# Fitting a nanobody to a DUF6270 protein

A phenylalanine on a helix is the landmark of this site, with acidic and basic residues on one side and a run of greasy side chains on the other. It belongs to our target, a DUF6270 domain-containing protein from Escherichia coli. Every structure and binding outcome here is computed, and none has been measured.

Target sequence: MLKRGCAETEAIFFEKAVCFCEKINNLFPGVLVVIHEARYSDYYLENGNIQKFSEERRFLNALTNARLNIYYELLKEKIKNSISIRLDEQYVVSCKEHKWGLSPFHYINDYYVEFINKLNTISIK

Starting nanobody: QVQLQESGGGLVQPGGSLRLSCAASGSVDSGYVWGWYRQAPGKQREPVAISLPSGSTAYAEPVKGRFTISRDNAQNKVYLQMNSLKPEDTAVYYCWLYHLLTGRESWGQGTQVTVSS

The two are predicted to dock like this:
Amino acid sequence: MLKRGCAETEAIFFEKAVCFCEKINNLFPGVLVVIHEARYSDYYLENGNIQKFSEERRFLNALTNARLNIYYELLKEKIKNSISIRLDEQYVVSCKEHKWGLSPFHYINDYYVEFINKLNTISIK
Amino acid sequence: QVQLQESGGGLVQPGGSLRLSCAASGSVDSGYVWGWYRQAPGKQREPVAISLPSGSTAYAEPVKGRFTISRDNAQNKVYLQMNSLKPEDTAVYYCWLYHLLTGRESWGQGTQVTVSS
């Protein structure tokens, strides 16, 4: 049960996030901010096969991803000079053999390669 | 504080259908996740279905394709359409509200669903 301090913590976070965005806009008006819209994966690759995380993990992912999306939308709304990178679902797959272990956000190598490719495309423009 | 009241439970034969309803009293804004949990005798309470503010849904594997969650934001209600019911679906079903930003949780008192010949 996630009751203690949650409402207060979220209110403080939004206050500070708005303040942070305004500071970025004022101090760095010519800087393009890239928002990486990462999300938790429901699947992982193990020995060439796609596996599902547990049902419990996948339900938690749905809640976490919904909360993250609220944060991403706030940033996109409040940062005047921004662009988002949100990779296609095919890349949103975790790697069992990831150097930091299995986690819903420890992706397969192709995820990181594609992110860099998209980032380089933005830099050329 | 939001209060929840379930209805629509009962006794049904295998292969039958039931539609659960849950009405919320109080203020329910766009940040709430609606859900259904269930608890079978001797088992832990488990998630069945959730409806996210975006309109996206998620289901436990045993109920995929058979159960459908839907919400009516105008009437502050959530529904669970339960088709092709099996004896394994026998449980007390609980309505659940969860606020994504504050973490506030509300639970209904539960409605019994019994699937038996």

Numbering runs sequentially along each chain and follows no antibody scheme. At the start, the binder's Pro47, Ile50 and Ala60 surround the target's Phe59, while its third binding loop, CDR3, reaches target residues Leu63, Ile70 and Glu10. Each variant is built on the best design so far, the incumbent, and compared with it.

## CDR1 and CDR3 around the target's Glu10

Problem: What happens to predicted affinity when L101R and T102R enter the binder?

Solution: It falls. Binder Leu101 originally rests against the target's Glu10, Phe14 and Ile70, and Thr102 against Ala7. With two arginines, no reliable pose emerges. Long, charged side chains probably suit this partly greasy patch poorly, though either could be responsible.

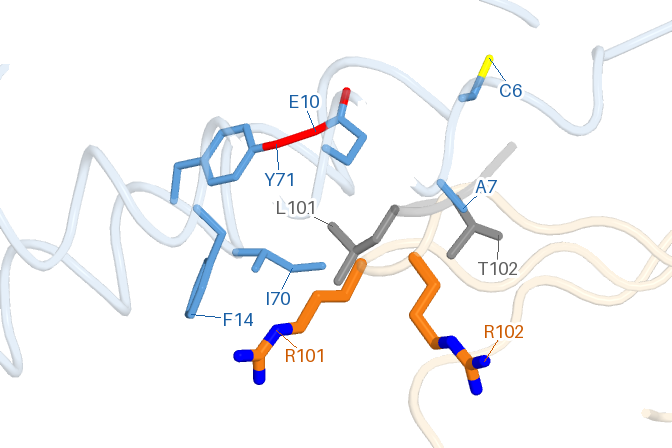
L101R and T102R near target Ala7, Glu10, Phe14 and Ile70, with old side chains gray, new ones orange and target residues blue. The close-ups each come from a single predicted structure, whose polar contacts are dashed; the text counts only contacts that most of the models share.

Problem: In the model, do G31Y and R104G tighten or loosen the complex?

Solution: They tighten it greatly, and this variant becomes the incumbent. Neither original residue holds a steady contact. The new Tyr31 in CDR1 lies against the target's Glu10, Phe14 and Ile70, while Gly104 only grazes Cys6. Binder Leu101 also picks up target Phe13. A ring covering hydrophobic surface is an appealing explanation, but removing the arginine may contribute.

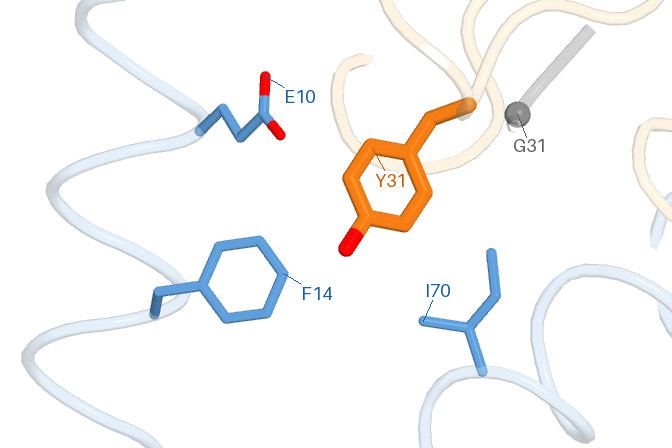
G31Y beside target Glu10, Phe14 and Ile70.

Problem: Would Y31M with T102F likely compromise the binder's hold?

Solution: Yes, the predicted hold weakens. Met31 reaches the same three target residues as the tyrosine. Phe102 trades threonine's contact with target Cys6 for Arg4, Gly5, Thr9, Glu10 and Phe13. Touching more residues does not guarantee a better fit, and these contacts leave the loss unexplained.

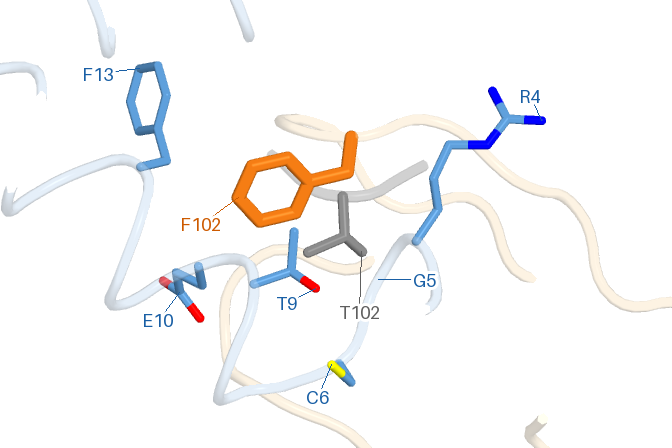
T102F among target Arg4, Gly5, Cys6, Thr9, Glu10 and Phe13.

## CDR2 and the helix bearing Phe59

Problem: Should I prioritize I50K when choosing binders to make?

Solution: No, predicted binding drops sharply. The binder's Ile50 sits against the target's Phe59, and with lysine there the model cannot settle on a pose. The likely cost is burying a charge beside an aromatic ring, where a hydrocarbon side chain used to fit.

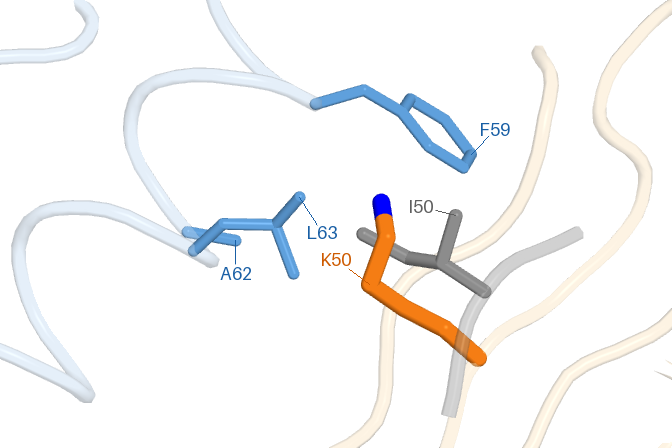
I50K near target Phe59, Ala62 and Leu63.

Problem: Would the A58K variant outcompete the incumbent?

Solution: Plausibly yes. It is predicted to bind better and takes over. The binder's Ala58 hardly reaches target Phe59, whereas Lys58 lies along Phe59 and Arg58 and forms a salt bridge with the target's Asp42. Lysine offers both a greasy stem and a charged tip, which together seem to outweigh the nearby positive charge of Arg58.

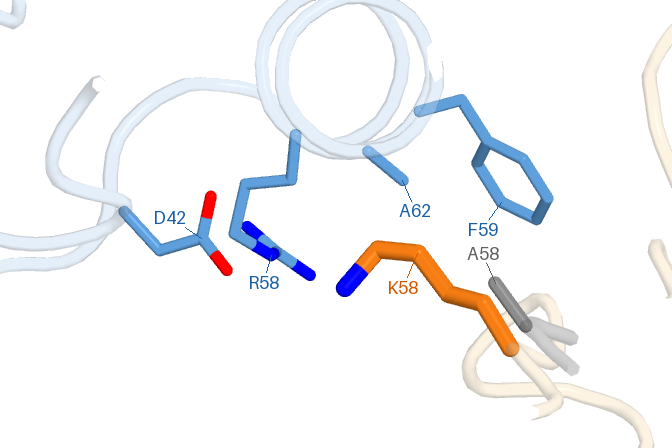
A58K with target Asp42, Arg58 and Phe59.

Problem: How does predicted affinity respond to L52W plus T102Y?

Solution: It falls steeply. Trp52 adds target Ala62 to leucine's contact with Ala66. Tyr102 gives up threonine's backbone hydrogen bond to target Gly5 and bonds to the backbone of Thr9 and Phe13 instead. Elsewhere, binder Lys58 loses its salt bridge. The two bulky rings may shift the whole binder, but their effects cannot be separated.

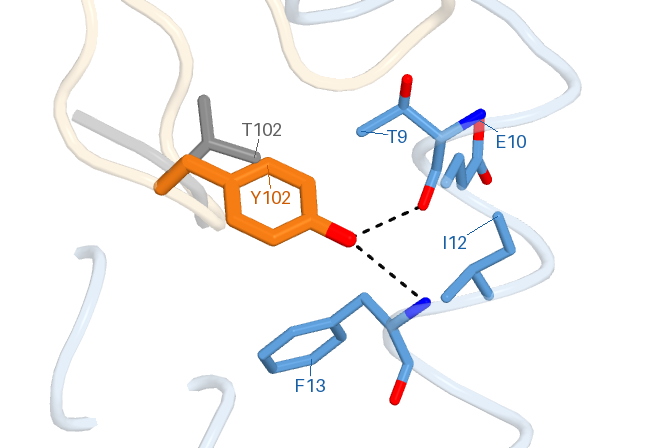
T102Y near target Thr9, Glu10 and Phe13, with the old binder laid onto the new pose.

Problem: Does L52E alone tighten or loosen the modelled complex?

Solution: Neither, and the incumbent stays. Leucine's contact with target Ala66 gives way to a glutamate that merely brushes Ala62 and Ala66. Since even a charge is tolerated, binder position 52 probably sits at the rim and contributes little.

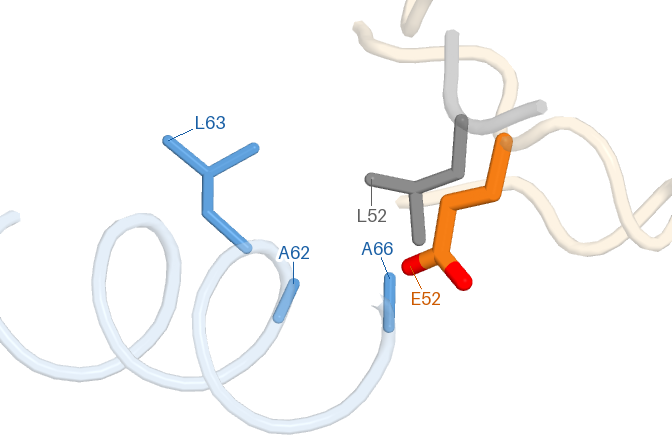
L52E near target Ala62, Leu63 and Ala66.

## Along the surface from Phe59 to Ile70

Problem: Is L100Q likely to compromise the hold on the target?

Solution: Yes, severely, according to the prediction. The binder's Leu100 spans the target's Leu63, Ala66 and Ile70, and its backbone hydrogen-bonds to Arg67. Glutamine keeps only Ile70, and neighbouring His99 and Thr102 lose contacts too. Leucine appears to anchor CDR3 in a hydrophobic hollow that a polar amide fills poorly.

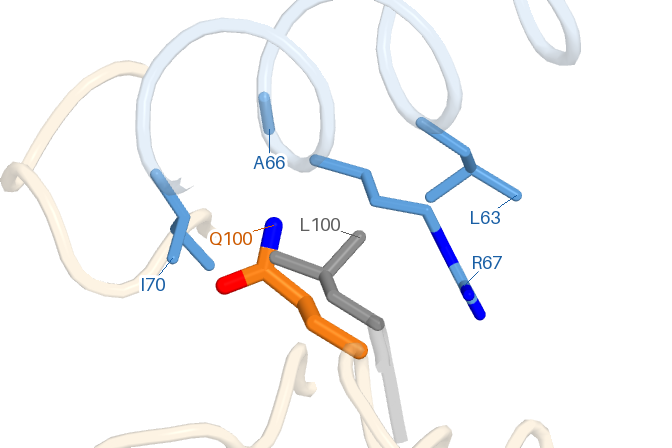
L100Q among target Leu63, Ala66, Arg67 and Ile70.

Problem: Should Y31F with K58Y go high on my list to make?

Solution: No, binding is predicted to be much weaker. Phe31 retains the tyrosine's contacts with target Phe14 and Ile70 and also meets Glu10. Tyr58 keeps only target Arg58, losing Phe59 and the Asp42 salt bridge, and binder Ala60 also leaves Phe59. That points toward position 58, although the missing hydroxyl at 31 could matter as well.

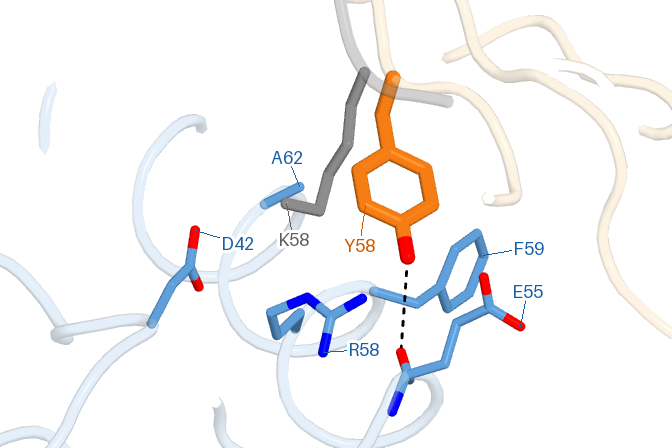
K58Y near target Asp42, Arg58 and Phe59.

Problem: Would a variant carrying I50P and Y98L outcompete the incumbent?

Solution: No, it is predicted to lose. Pro50 still meets target Phe59, but binder Lys58 and Ala60 no longer do. Tyr98 had rested on target Leu63 and hydrogen-bonded to Arg67, whereas Leu98 only skims Leu63. Both substitutions shrink a side chain at the centre of the interface, so either may loosen the packing.

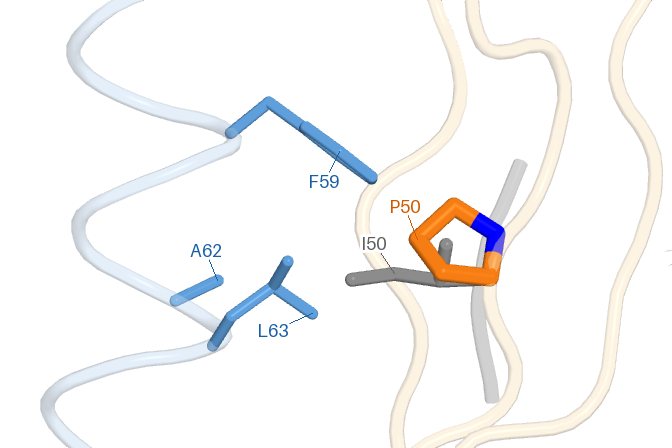
I50P beside target Phe59, Ala62 and Leu63.

Problem: What does Y59I do to predicted affinity?

Solution: Affinity holds steady, so the substitution is not kept. The binder's Tyr59 makes only glancing contact with the target's Phe59, and isoleucine does likewise with Phe59 and Glu55. This side chain seems to matter less than its neighbour Lys58.

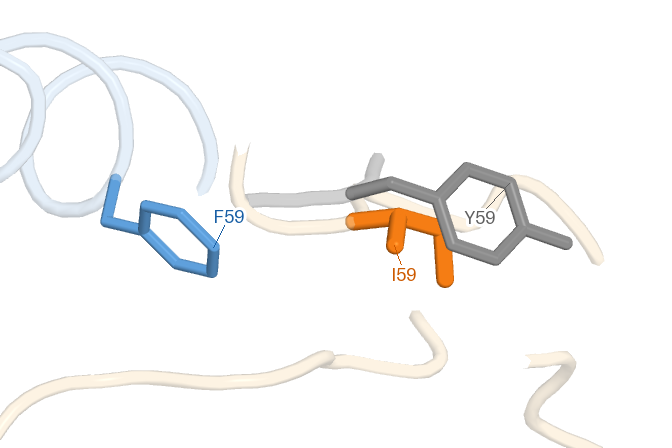
Y59I next to target Phe59.

Problem: Do L52I and G103E make the computed complex tighter or looser?

Solution: It is essentially unchanged, and neither is carried forward. Ile52 touches target Ala62 as well as leucine's partner, Ala66. Gly103 was loosely near target Arg4 and Gly5, while Glu103 leans on Arg67 without forming a salt bridge. These look like peripheral contacts worth little, unless their effects cancel.

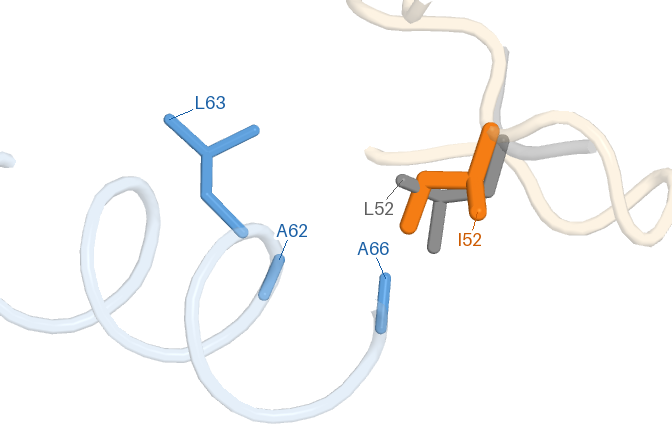
L52I near target Ala62, Leu63 and Ala66.

## Where Glu10 meets the hydrophobic patch

Problem: Would D29T with L101I likely compromise the binder's grip?

Solution: Unlikely. The predicted grip tightens, making this the new incumbent. Binder Asp29 places a negative charge near the target's Glu10, whereas Thr29 rests against that glutamate and hydrogen-bonds to it. Ile101 keeps leucine's contacts with target Phe13 and Ile70 but lets go of Phe14. Replacing repulsion with a hydrogen bond is a plausible reason, though neither substitution is tested alone.

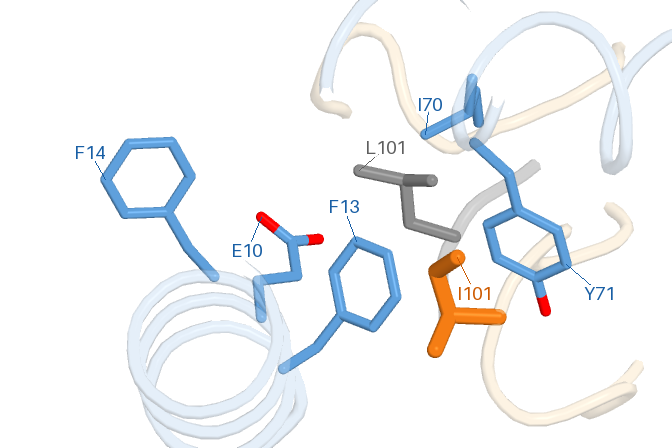
L101I among target Glu10, Phe13, Phe14 and Ile70.

Problem: Should I give priority to I50L with L100D?

Solution: No, predicted binding falls a long way. Leu50 preserves isoleucine's contact with target Phe59. Asp100 stays against target Arg67, with a backbone hydrogen bond, but abandons Leu63, Ala66 and Ile70. Given the L100Q result, the lost hydrophobic anchor is the likelier cause, and a nearby arginine does not appear to rescue an acid here.

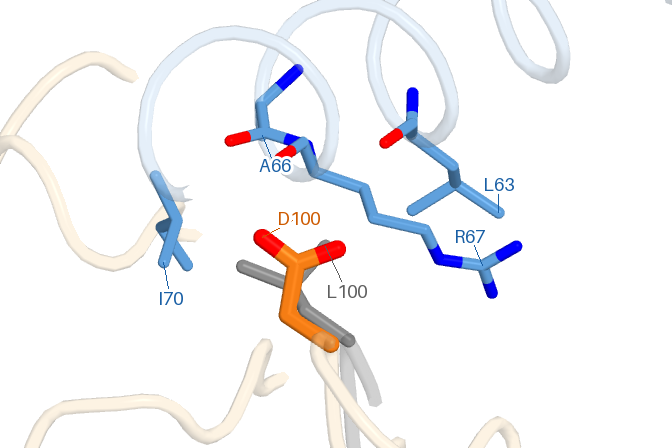
L100D among target Leu63, Ala66, Arg67 and Ile70.

Problem: Would Y31G combined with H99N beat the incumbent?

Solution: No, the model has it binding more weakly. Gly31 forfeits the tyrosine's contacts with target Glu10, Phe13 and Ile70. His99 had touched target Cys6 and hydrogen-bonded to Glu10, but Asn99 scarcely reaches the glutamate. Both changes thin the cover over Glu10, so this variant alone cannot apportion the loss.

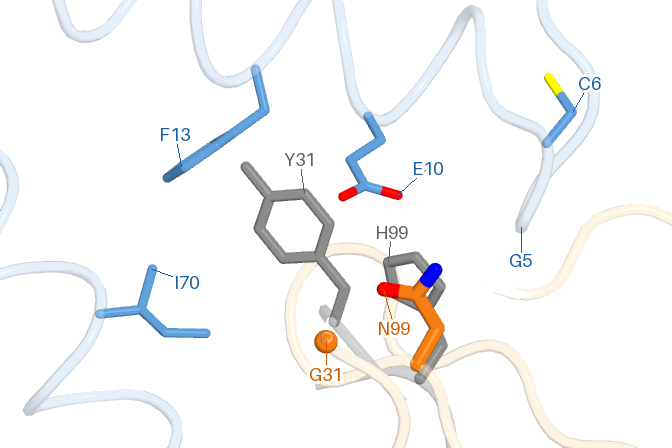
H99N and Y31G near target Cys6, Glu10, Phe13 and Ile70.

Problem: What happens to predicted affinity when S54K and H99N are introduced together?

Solution: It stays about level, and the incumbent remains. Neither serine nor lysine at binder position 54 holds a steady contact. Asn99 loses target Cys6, but this time preserves histidine's hydrogen bond to Glu10. Asparagine therefore seems acceptable with Tyr31 present, which suggests that losing the tyrosine drove the previous decline.

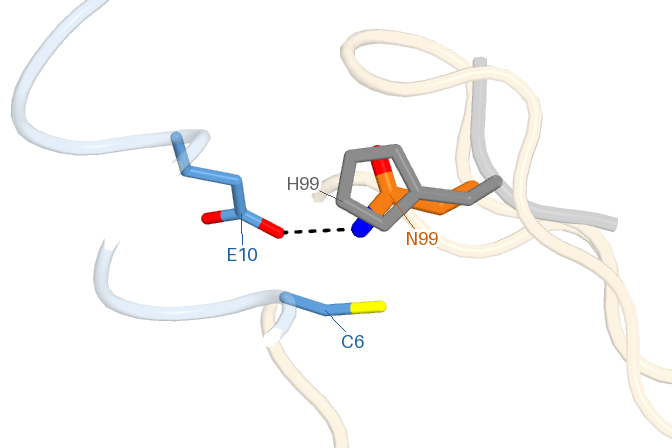
H99N beside target Cys6 and Glu10.

## The whole interface

The best design overall carries D29T, G31Y, A58K, L101I and R104G. It is predicted to bind far better than the starting nanobody, with a confidently modelled interface.

Final sequence: QVQLQESGGGLVQPGGSLRLSCAASGSVTSYYVWGWYRQAPGKQREPVAISLPSGSTKYAEPVKGRFTISRDNAQNKVYLQMNSLKPEDTAVYYCWLYHLITGGESWGQGTQVTVSS

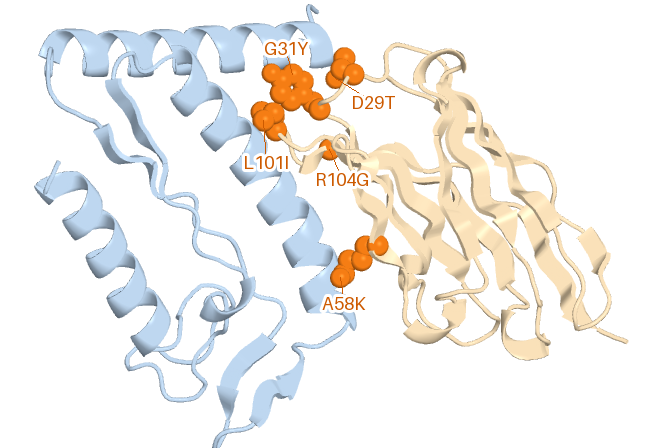
The final complex, with the target pale blue, the binder pale orange and side chains that differ from the start as orange spheres.

The predictions favor a hydrophobic centre: leucine at binder position 100 across the target's Leu63, Ala66 and Ile70, and isoleucine at 50 against Phe59, with Tyr98 retained on Leu63. Over the target's Phe13 and Ile70, they favor tyrosine at binder position 31 and a branched hydrocarbon side chain at 101.

Around that centre, the model prefers matched polar partners. Lysine at binder position 58 reaches target Asp42, while threonine at 29 and histidine or asparagine at 99 offer hydrogen bonds to Glu10. Binder positions 52, 54 and 59 tolerate some change without a predicted gain.

The clearest things to avoid are a polar residue at binder position 100 and a positive charge at 50. An acid facing the target's Glu10 and a large side chain at binder position 102 also look unfavorable, although that evidence comes only from paired substitutions.